Changing a nanobody against a MEDS domain-containing protein

The target is a MEDS domain-containing protein from unclassified Candidatus Omnitrophota: MSSLVSNKHTALFYESEEEYLDIVIPFLKSGLENNEFVLWALPEFMKAEDANGYLLKSFENPVYSINNEQILIQDYKTTYIKEGTFFSRGMIDSWEELENKVLEKGFNGICAVGDGSWALEAYWMNFLMYESEINSIIEDHKMRAICTYYKKNMELRIICDIGKNHQETFVKQNGDWNRLSPGDFQW

The starting nanobody, numbered sequentially rather than by an antibody scheme, is: QVQLVESGGGLVQAGGSLRLSCAASGRTFSIGGVGWFRQAPGKERESVAAINWNGGSTHYADSVKGRFTISRDNSKNTVYLQMNSLKPEDTAVYYCAAVGYFPFISESWYDYWGQGTQVTVSS

The predicted pose of the binder on its target:
């Protein structure tokens, strides 16, 4: 299945593992196939072992073993939380440092998925600033990312803040994926 | 700009134990992971163990699983390698190394290296 993602900074709202994987797996597969370095920061509900299995199953010819030099799969805490907190400037600097390293190693750029659901409880203002900064600079970088958010019971204001800070947003309604633009979240 | 200093190496009889320490200083906030590597005479350097700087998840080479334990003391910016049931094959110079924000396991991602500490296991 080909990826639906056509922009560099994409939001995904999901309410189930099936919805999450439906968008995320084709996107990550495309990164591996396009010689991009893949980073997958997992949501809380997903184990790294299972995540690796989902990717392997997506390849028609499983002779391809995922090169551990081309991919990093880790939980959200490992990716975002340092010394018990989220530091937005530090995170942005780290993506830029990673970009330089992956280009030096001969990759075409970074293909990343990061679940942001954890930030809604305690770190939201700093994480939203980070999302806004990423949105403003990502066109100048060799990066493309899906930021994933568990949508169940999410306040409308939060949904709009996320949507305004991404180039496109996917949400499933009545069994169909809808692609929205930042303009659809104006308030 | 991270600096790493190893300590704790030495001579030990087979079956014995040693604990190596790796003290980090400088911009330690930017460290994502620390790994221990070793190089025996005439051999290529190999990964031994790695730990996520902040989350504590670990990785071990098959040859040391069950015998070696990597850990971190958050208050001291120090990573330890507890080496038990040592064998003559464990004889090597042991290096600690740090990777930037993302805790890669493979040596090729590590930017900061200590000077090494000798571990010798006699039969």
């Amino acid at each position: 299945m080909s990826s639906l993602v056509s922009n560099k900074h994409t939001a995904l709202f999901y309410e189930s593992e099936e919805e999450y994987l439906d968008i995320v797996i084709p996107f990550l597969k495309s990164g591996l196939e396009n010689n991009e370095f893949v980073l997958w920061a997992l949501p809380e509900f997903m184990k790294a072992e299972d995540a690796n299995g989902y990717l392997l199953k997506s390849f028609e010819n499983p002779v391809y073993s995922i090169n551990n030099e081309q991919i990093l799969i880790q939980d959200y805490k490992t990716t975002y939380i340092k010394e018990g907190t989220f530091f937005s400037r530090g995170m942005i600097d780290s993506w830029e440092e990673l970009e330089n390293k992956v280009l030096e190693k001969g990759f075409n750029g970074i293909c990343a998925v990061g679940d942001g659901s954890w930030a809604l409880e305690a770190y939201w203002m700093n994480f939203l600033m980070y999302e806004s900064e990423i949105n403003s600079i990502i066109e100048d970088h060799k990066m493309r990312a899906i930021c994933t958010y568990y949508k169940k019971n999410m306040e409308l204001r939060i949904i709009c803040d996320i949507g305004k800070n991404h180039q496109e947003t996917f949400v499933k309604q009545n069994g169909d994926w809808n692609r929205l633009s930042p303009g659809d979240f104006q308030w | 700009q991270v600096q790493l200093v190893e300590s704790g190496g030495g001579l030990v009889q087979a079956g014995g134990s040693l604990r190596l320490s790796c003290a980090a200083s400088g911009r330690t906030f930017s460290i994502g992971g620390v790994g221990w590597f070793r190089q025996a005479p005439g051999k290529e350097r190999e990964s031994v163990a790695a730990i996520n700087w902040n989350g504590g998840s670990t990785h071990y080479a098959d040859s040391v699983k069950g015998r070696f334990t990597i850990s971190r003391d958050n208050s001291k910016n120090t990573v330890y390698l507890q080496m038990n049931s040592l064998k003559p094959e464990d004889t090597a110079v042991y290096y600690c190394a740090a990777v930037g924000y993302f805790p890669f396991i493979s040596e090729s991602w590590y930017d900061y290296w200590g000077q090494g500490t000798q571990v010798t296991v006699s039969s």

All structures and binding effects here are computed, not measured.

1. Would G32Y, in the binder's CDR1, be predicted to help or hurt the interaction with the target? Hurt, badly. In the reference, which means the best design so far, Gly32 only grazes the target's Lys82. With tyrosine, no reliable binding arrangement emerges, perhaps because the loop needs glycine's small size or flexibility.

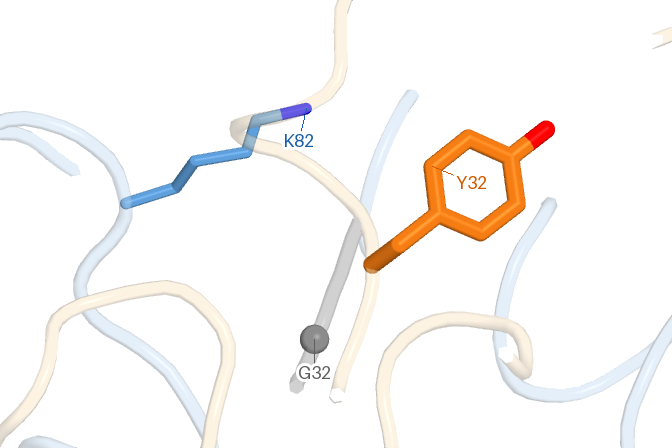
G32Y beside the target's Lys82, with the old side chain gray, the new one orange and target residues blue. Here and below, any dashes link polar atoms that lie close in one sampled model; the text follows the consensus of the predictions, so the two can differ.

2. Does D111N, in CDR3, make the modelled binder stickier? Yes, and this candidate becomes the reference. Asp111 forms a salt bridge with the target's Lys101 but lies near the like-charged Glu97. Neutral asparagine hydrogen-bonds to both, probably relieving that repulsion. The binder's Gly100 gains backbone hydrogen bonds to the target's Ser94 and Glu97, its Tyr101 trades Lys82 for Glu97, and its Trp53 loses a bond to Glu83.

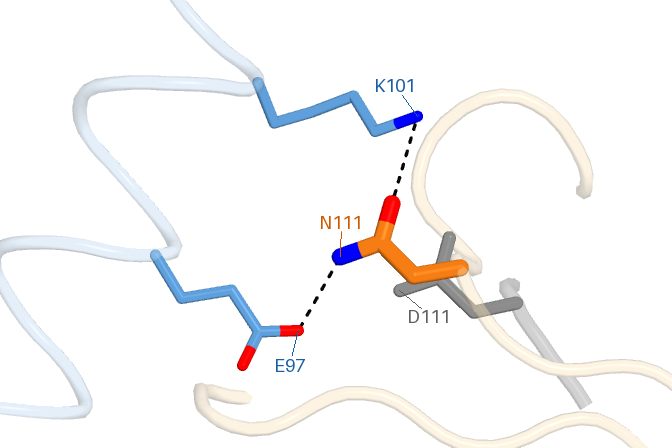
D111N with the target's Glu97 and Lys101.

3. Is G100A, in CDR3, a gain, a loss or neutral for predicted binding? A large loss. Gly100 bonds through its backbone to the target's Ser94 and Glu97, whereas alanine merely rests against Glu97. The binder's Asn111 also loses its hydrogen bonds, although Trp53 recovers its own. Even a methyl group seems to unsettle this close fit.

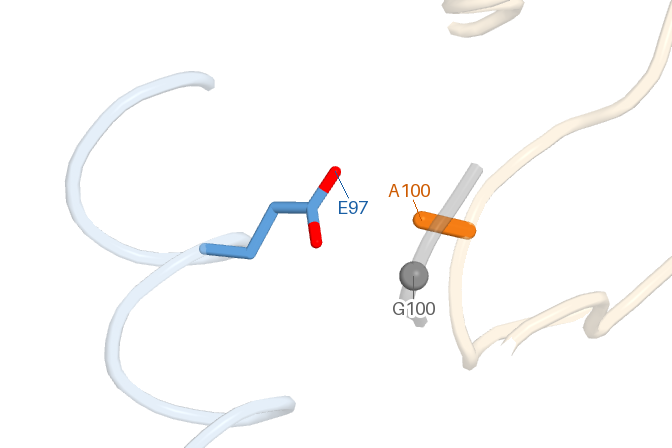
G100A with the target's Glu97.

4. Is the Y101F candidate expected to bind less well than the reference? Yes, far less well. CDR3's Tyr101 lies against the target's Glu97, Leu98 and Lys101, and with phenylalanine the complex cannot be placed with confidence. Only the hydroxyl is removed, so it may matter among these charged neighbours, though the contacts reveal no hydrogen bond for it.

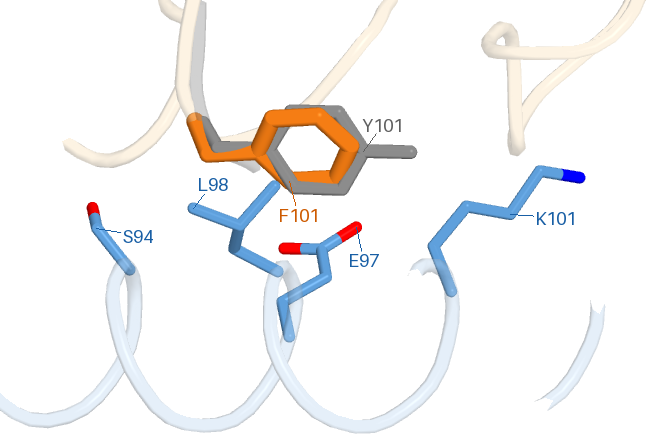
Y101F among the target's Ser94, Glu97, Leu98 and Lys101.

5. Say we put F104G into CDR3: gain, loss or no real change in computed binding? A heavy loss. Phe104 leans on the target's Phe37, and the glycine candidate finds no dependable fit. Removing the ring probably uncovers a hydrophobic surface and loosens the loop.

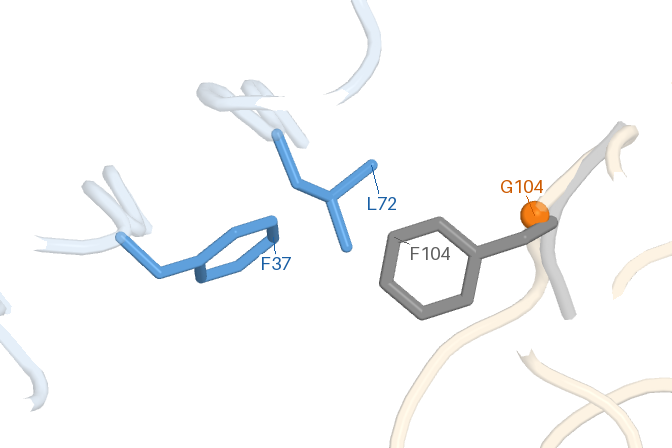
F104G with the target's Phe37 and Leu72.

6. What would you expect F29S, in CDR1, to do to the strength of binding? Probably weaken it. Phe29 contacts the target's Phe87, while serine instead makes a backbone hydrogen bond to Lys82. That bond apparently does not repay the loss of the ring.

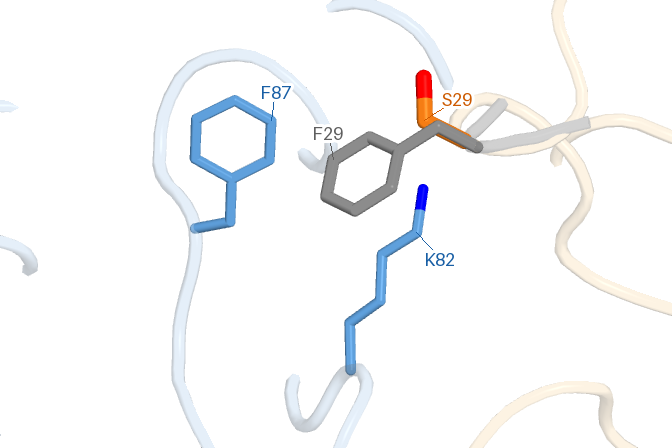
F29S with the target's Lys82 and Phe87.

7. Would F102W, in CDR3, help or hurt the modelled interaction? Help, greatly, and it joins D111N in the new reference. Phe102 touches the target's Leu39, Leu72, Gln74 and Thr79. Tryptophan keeps these, also reaches Thr78, Met91, Ser94, Trp95 and Leu98, and hydrogen-bonds to the backbone of Thr78 and Thr79. The larger ring likely fills this mostly hydrophobic pocket better while offering an NH to its polar edge. The binder's Ser108 gives up a backbone bond to Lys101.

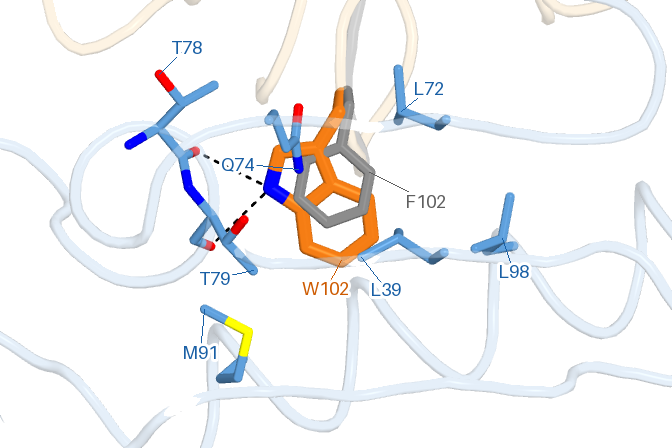
F102W among the target's Leu39, Leu72, Gln74, Thr78, Thr79, Met91 and Leu98.

8. Does I31D, in CDR1, make the binder stickier in the prediction? No, much less sticky. Ile31 only brushes the target's Lys82. Aspartate forms a salt bridge with it, and the binder's Ser30 adds a backbone bond, but Trp102 loses side-chain contact with the target's Thr78. These contacts hardly explain so large a drop; isoleucine may help shape the loop.

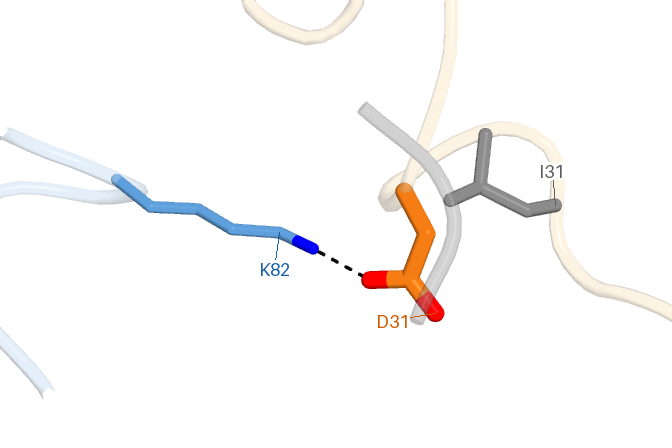
I31D with the target's Lys82.

9. Should we call Y101N a predicted gain, a loss or neutral? A severe loss. Tyrosine's contacts with the target's Glu97, Leu98 and Lys101 give way to an uncertain complex. Asparagine is polar but short, and phenylalanine's ring fares poorly too, so the position may need both ring and hydroxyl.

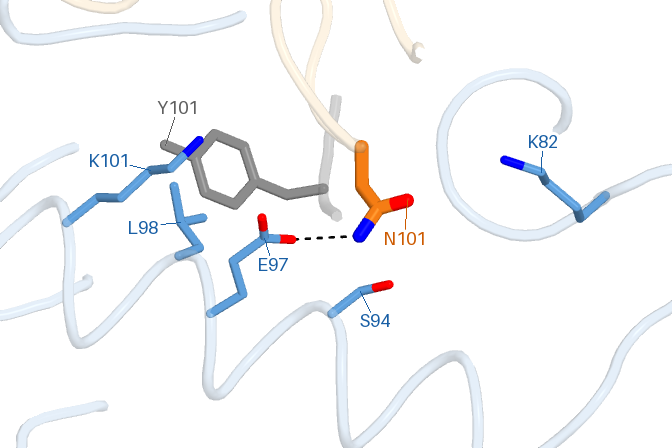
Y101N with the target's Lys82, Ser94, Glu97, Leu98 and Lys101.

10. Does the Y110N candidate, changed in CDR3, bind less well in the model? Yes, much less well. Tyr110 has only glancing contact with the target's Lys101, yet asparagine leaves no trustworthy arrangement. The interface does not account for this, and the ring may instead brace the binder's own loop.

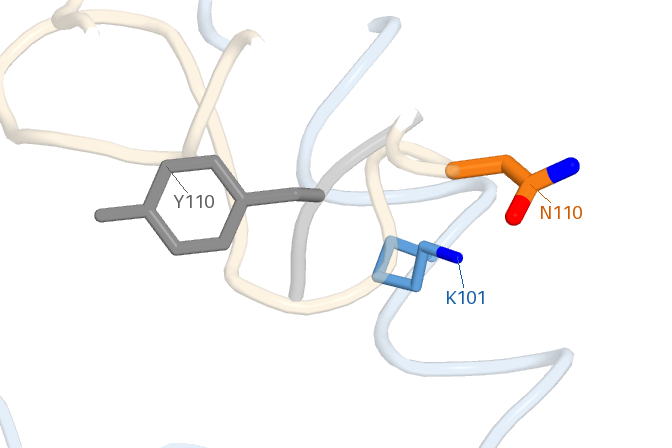
Y110N overlaid on the reference's pose, with the target's Lys101.

11. Suppose we build S106D into CDR3: does predicted binding rise, fall or hold? It roughly holds, and serine stays. Ser106 hydrogen-bonds to the target's Glu69, whereas aspartate puts a like charge beside it. The binder's Ser108 regains its backbone bond to Lys101, which may offset the cost.

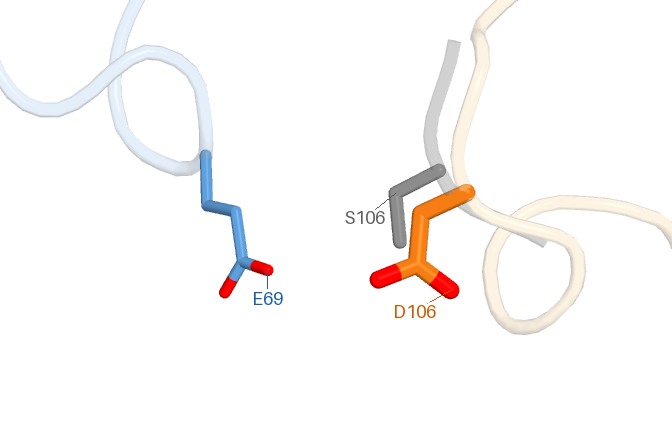
S106D with the target's Glu69.

12. What would you expect F104Y to do to binding strength, if anything? Probably weaken it. Phe104 sits against the target's Phe37, Leu72 and Leu98. Tyrosine leaves Leu98, meets Asn68 and Glu69, and hydrogen-bonds to the backbone of Ile71. The binder's Ser108 regains its bond to Lys101, but Asn52 loses its bond to the target's Thr78 backbone. The hydroxyl seems to draw the ring partly off its hydrophobic seat.

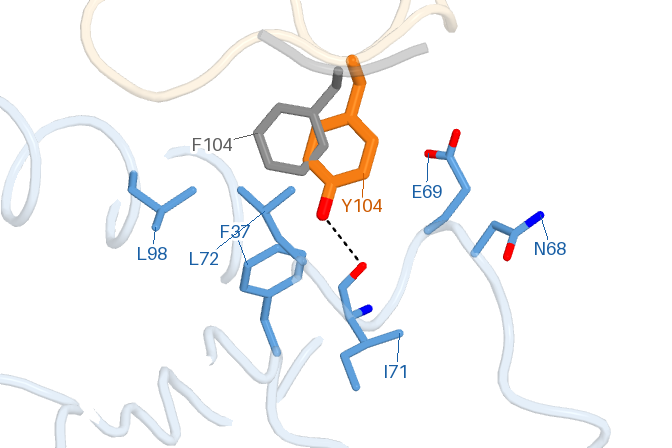
F104Y among the target's Phe37, Asn68, Glu69, Ile71, Leu72 and Leu98.

13. Is Y110R predicted to help or hurt? Hurt, severely. Tyrosine's faint contact with the target's Lys101 is replaced by no convincing complex at all. Charge repulsion is conceivable, but neutral asparagine does similar damage, so loss of the aromatic ring is the simpler inference.

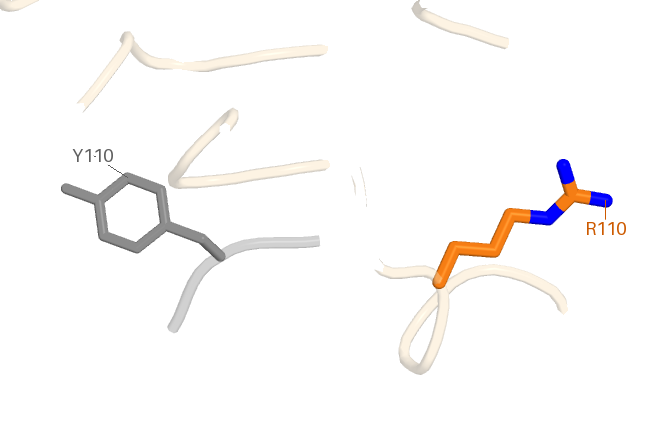
Y110R overlaid on the reference's pose, with no target residue near enough to draw.

14. Does S106Y make the computed binder stickier? No, far less sticky. Serine bonds to the target's Glu69, and with tyrosine the binder's placement becomes unreliable. Since aspartate gives up that bond with little effect, bulk is the likelier problem.

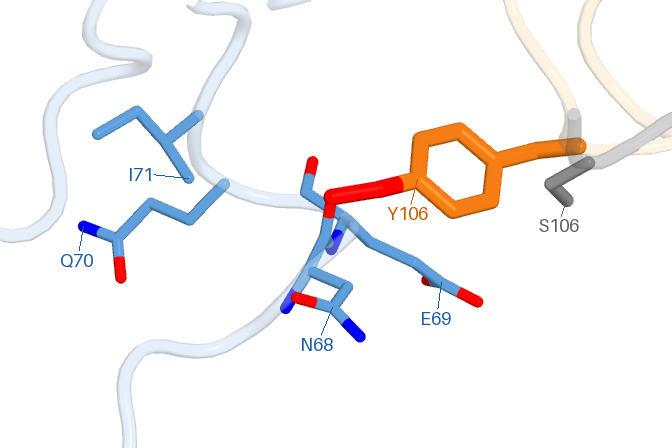
S106Y with the target's Asn68, Glu69, Gln70 and Ile71.

15. Is N54S, in CDR2, a gain, a loss or neutral for modelled binding? About neutral, so the reference stands. Asn54 touches the target's Ile81 and Lys82 and hydrogen-bonds to the backbone of Ile81 and Glu83. Serine keeps only the Lys82 contact, which suggests those bonds add little, perhaps because water can replace them.

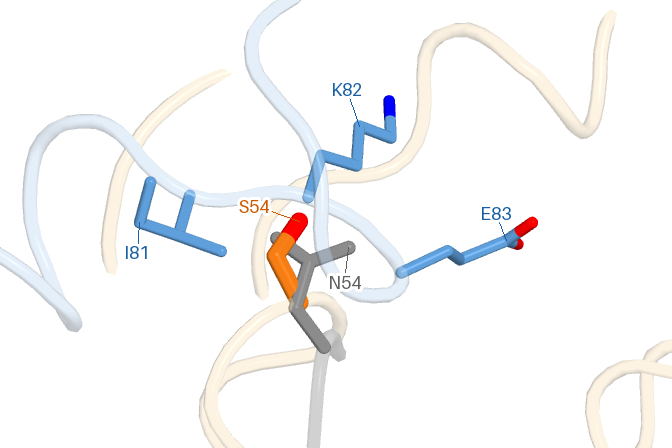
N54S with the target's Ile81, Lys82 and Glu83.

16. Is the V99N candidate, changed in CDR3, predicted to bind less well? Yes, by a wide margin. Val99 just skims the target's Glu97, and asparagine makes no consistent contact. The binder's Gly100 loses its bonds to Ser94 and Glu97, and Asn52 its bond to Thr78. Valine probably holds the neighbouring backbone in position.

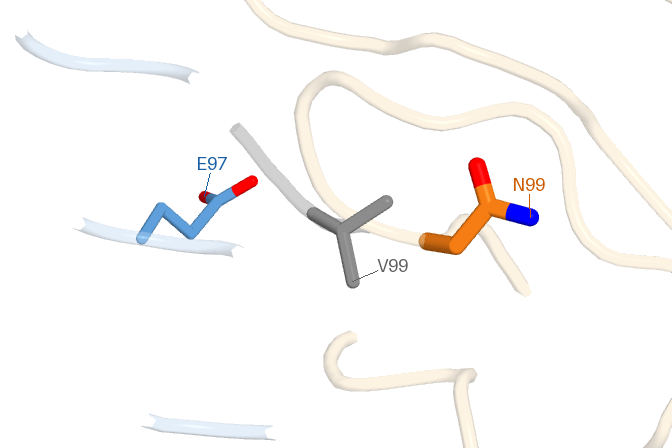
V99N with the target's Glu97.

17. Say we introduce N111H: gain, loss or no real change in expected binding? A large loss. Asn111 hydrogen-bonds to the target's Glu97 and Lys101, while histidine yields no credible fit. It too can donate and accept hydrogen bonds, so its size or geometry may be the obstacle.

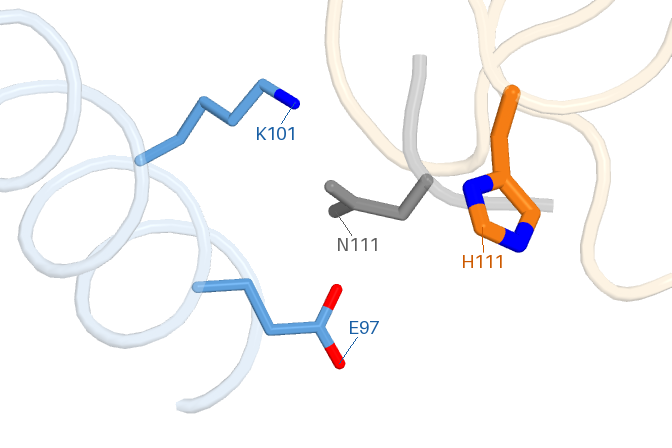
N111H with the target's Glu97 and Lys101.

18. What would you expect Y101E to do to the strength of binding? Probably weaken it greatly. Tyrosine covers the target's Glu97, Leu98 and Lys101, and glutamate leaves the complex unresolved. Repulsion from Glu97 could contribute, but neutral replacements also do poorly, which points to a need for tyrosine's whole side chain.

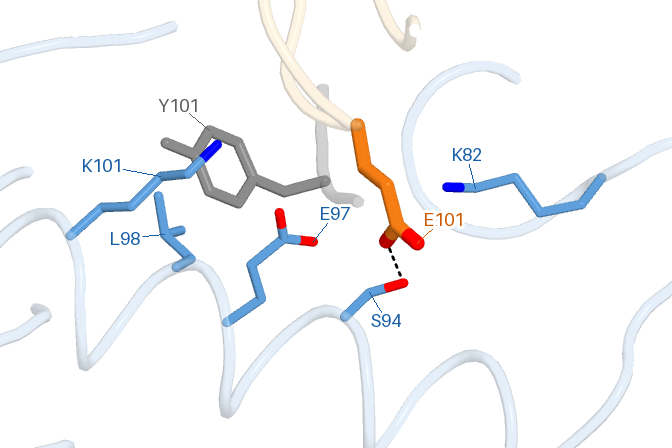
Y101E with the target's Lys82, Ser94, Glu97, Leu98 and Lys101.

The best design carries D111N and F102W, has a confidently modelled interface, and is predicted to bind far better than the start: QVQLVESGGGLVQAGGSLRLSCAASGRTFSIGGVGWFRQAPGKERESVAAINWNGGSTHYADSVKGRFTISRDNSKNTVYLQMNSLKPEDTAVYYCAAVGYWPFISESWYNYWGQGTQVTVSS

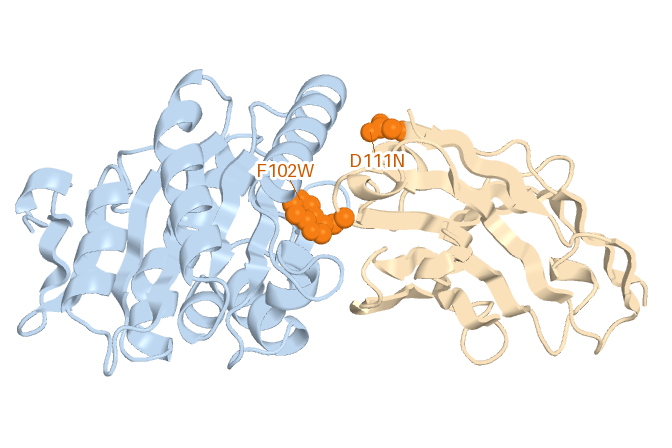
The whole final complex, with the target pale blue, the binder pale orange and the side chains that differ from the start as orange spheres.

What does this target want from a binder? The predictions favor an interface carried by aromatic residues in CDR3. Tryptophan at 102 fills the pocket around the target's Leu39, Leu72, Met91 and Trp95, and phenylalanine at 104 covers Phe37, Leu72 and Leu98. The binder's Trp109, never varied, also lies against Phe37 and Leu98. Along the target's Ser94 to Lys101 helix, the predictions favor glycine at binder position 100, tyrosine at 101 and a small neutral amide at 111, between Glu97 and Lys101.

They also favor keeping the binder's Phe29, Ile31, Gly32, Val99 and Tyr110, which may support the loops despite modest target contact. Position 54 tolerates serine, and 106 tolerates aspartate. The things to avoid are added bulk at 32, 100, 106 or 111, and trading hydrophobic side chains for a new hydrogen bond or salt bridge, which at 29, 31 and 104 lowers predicted binding.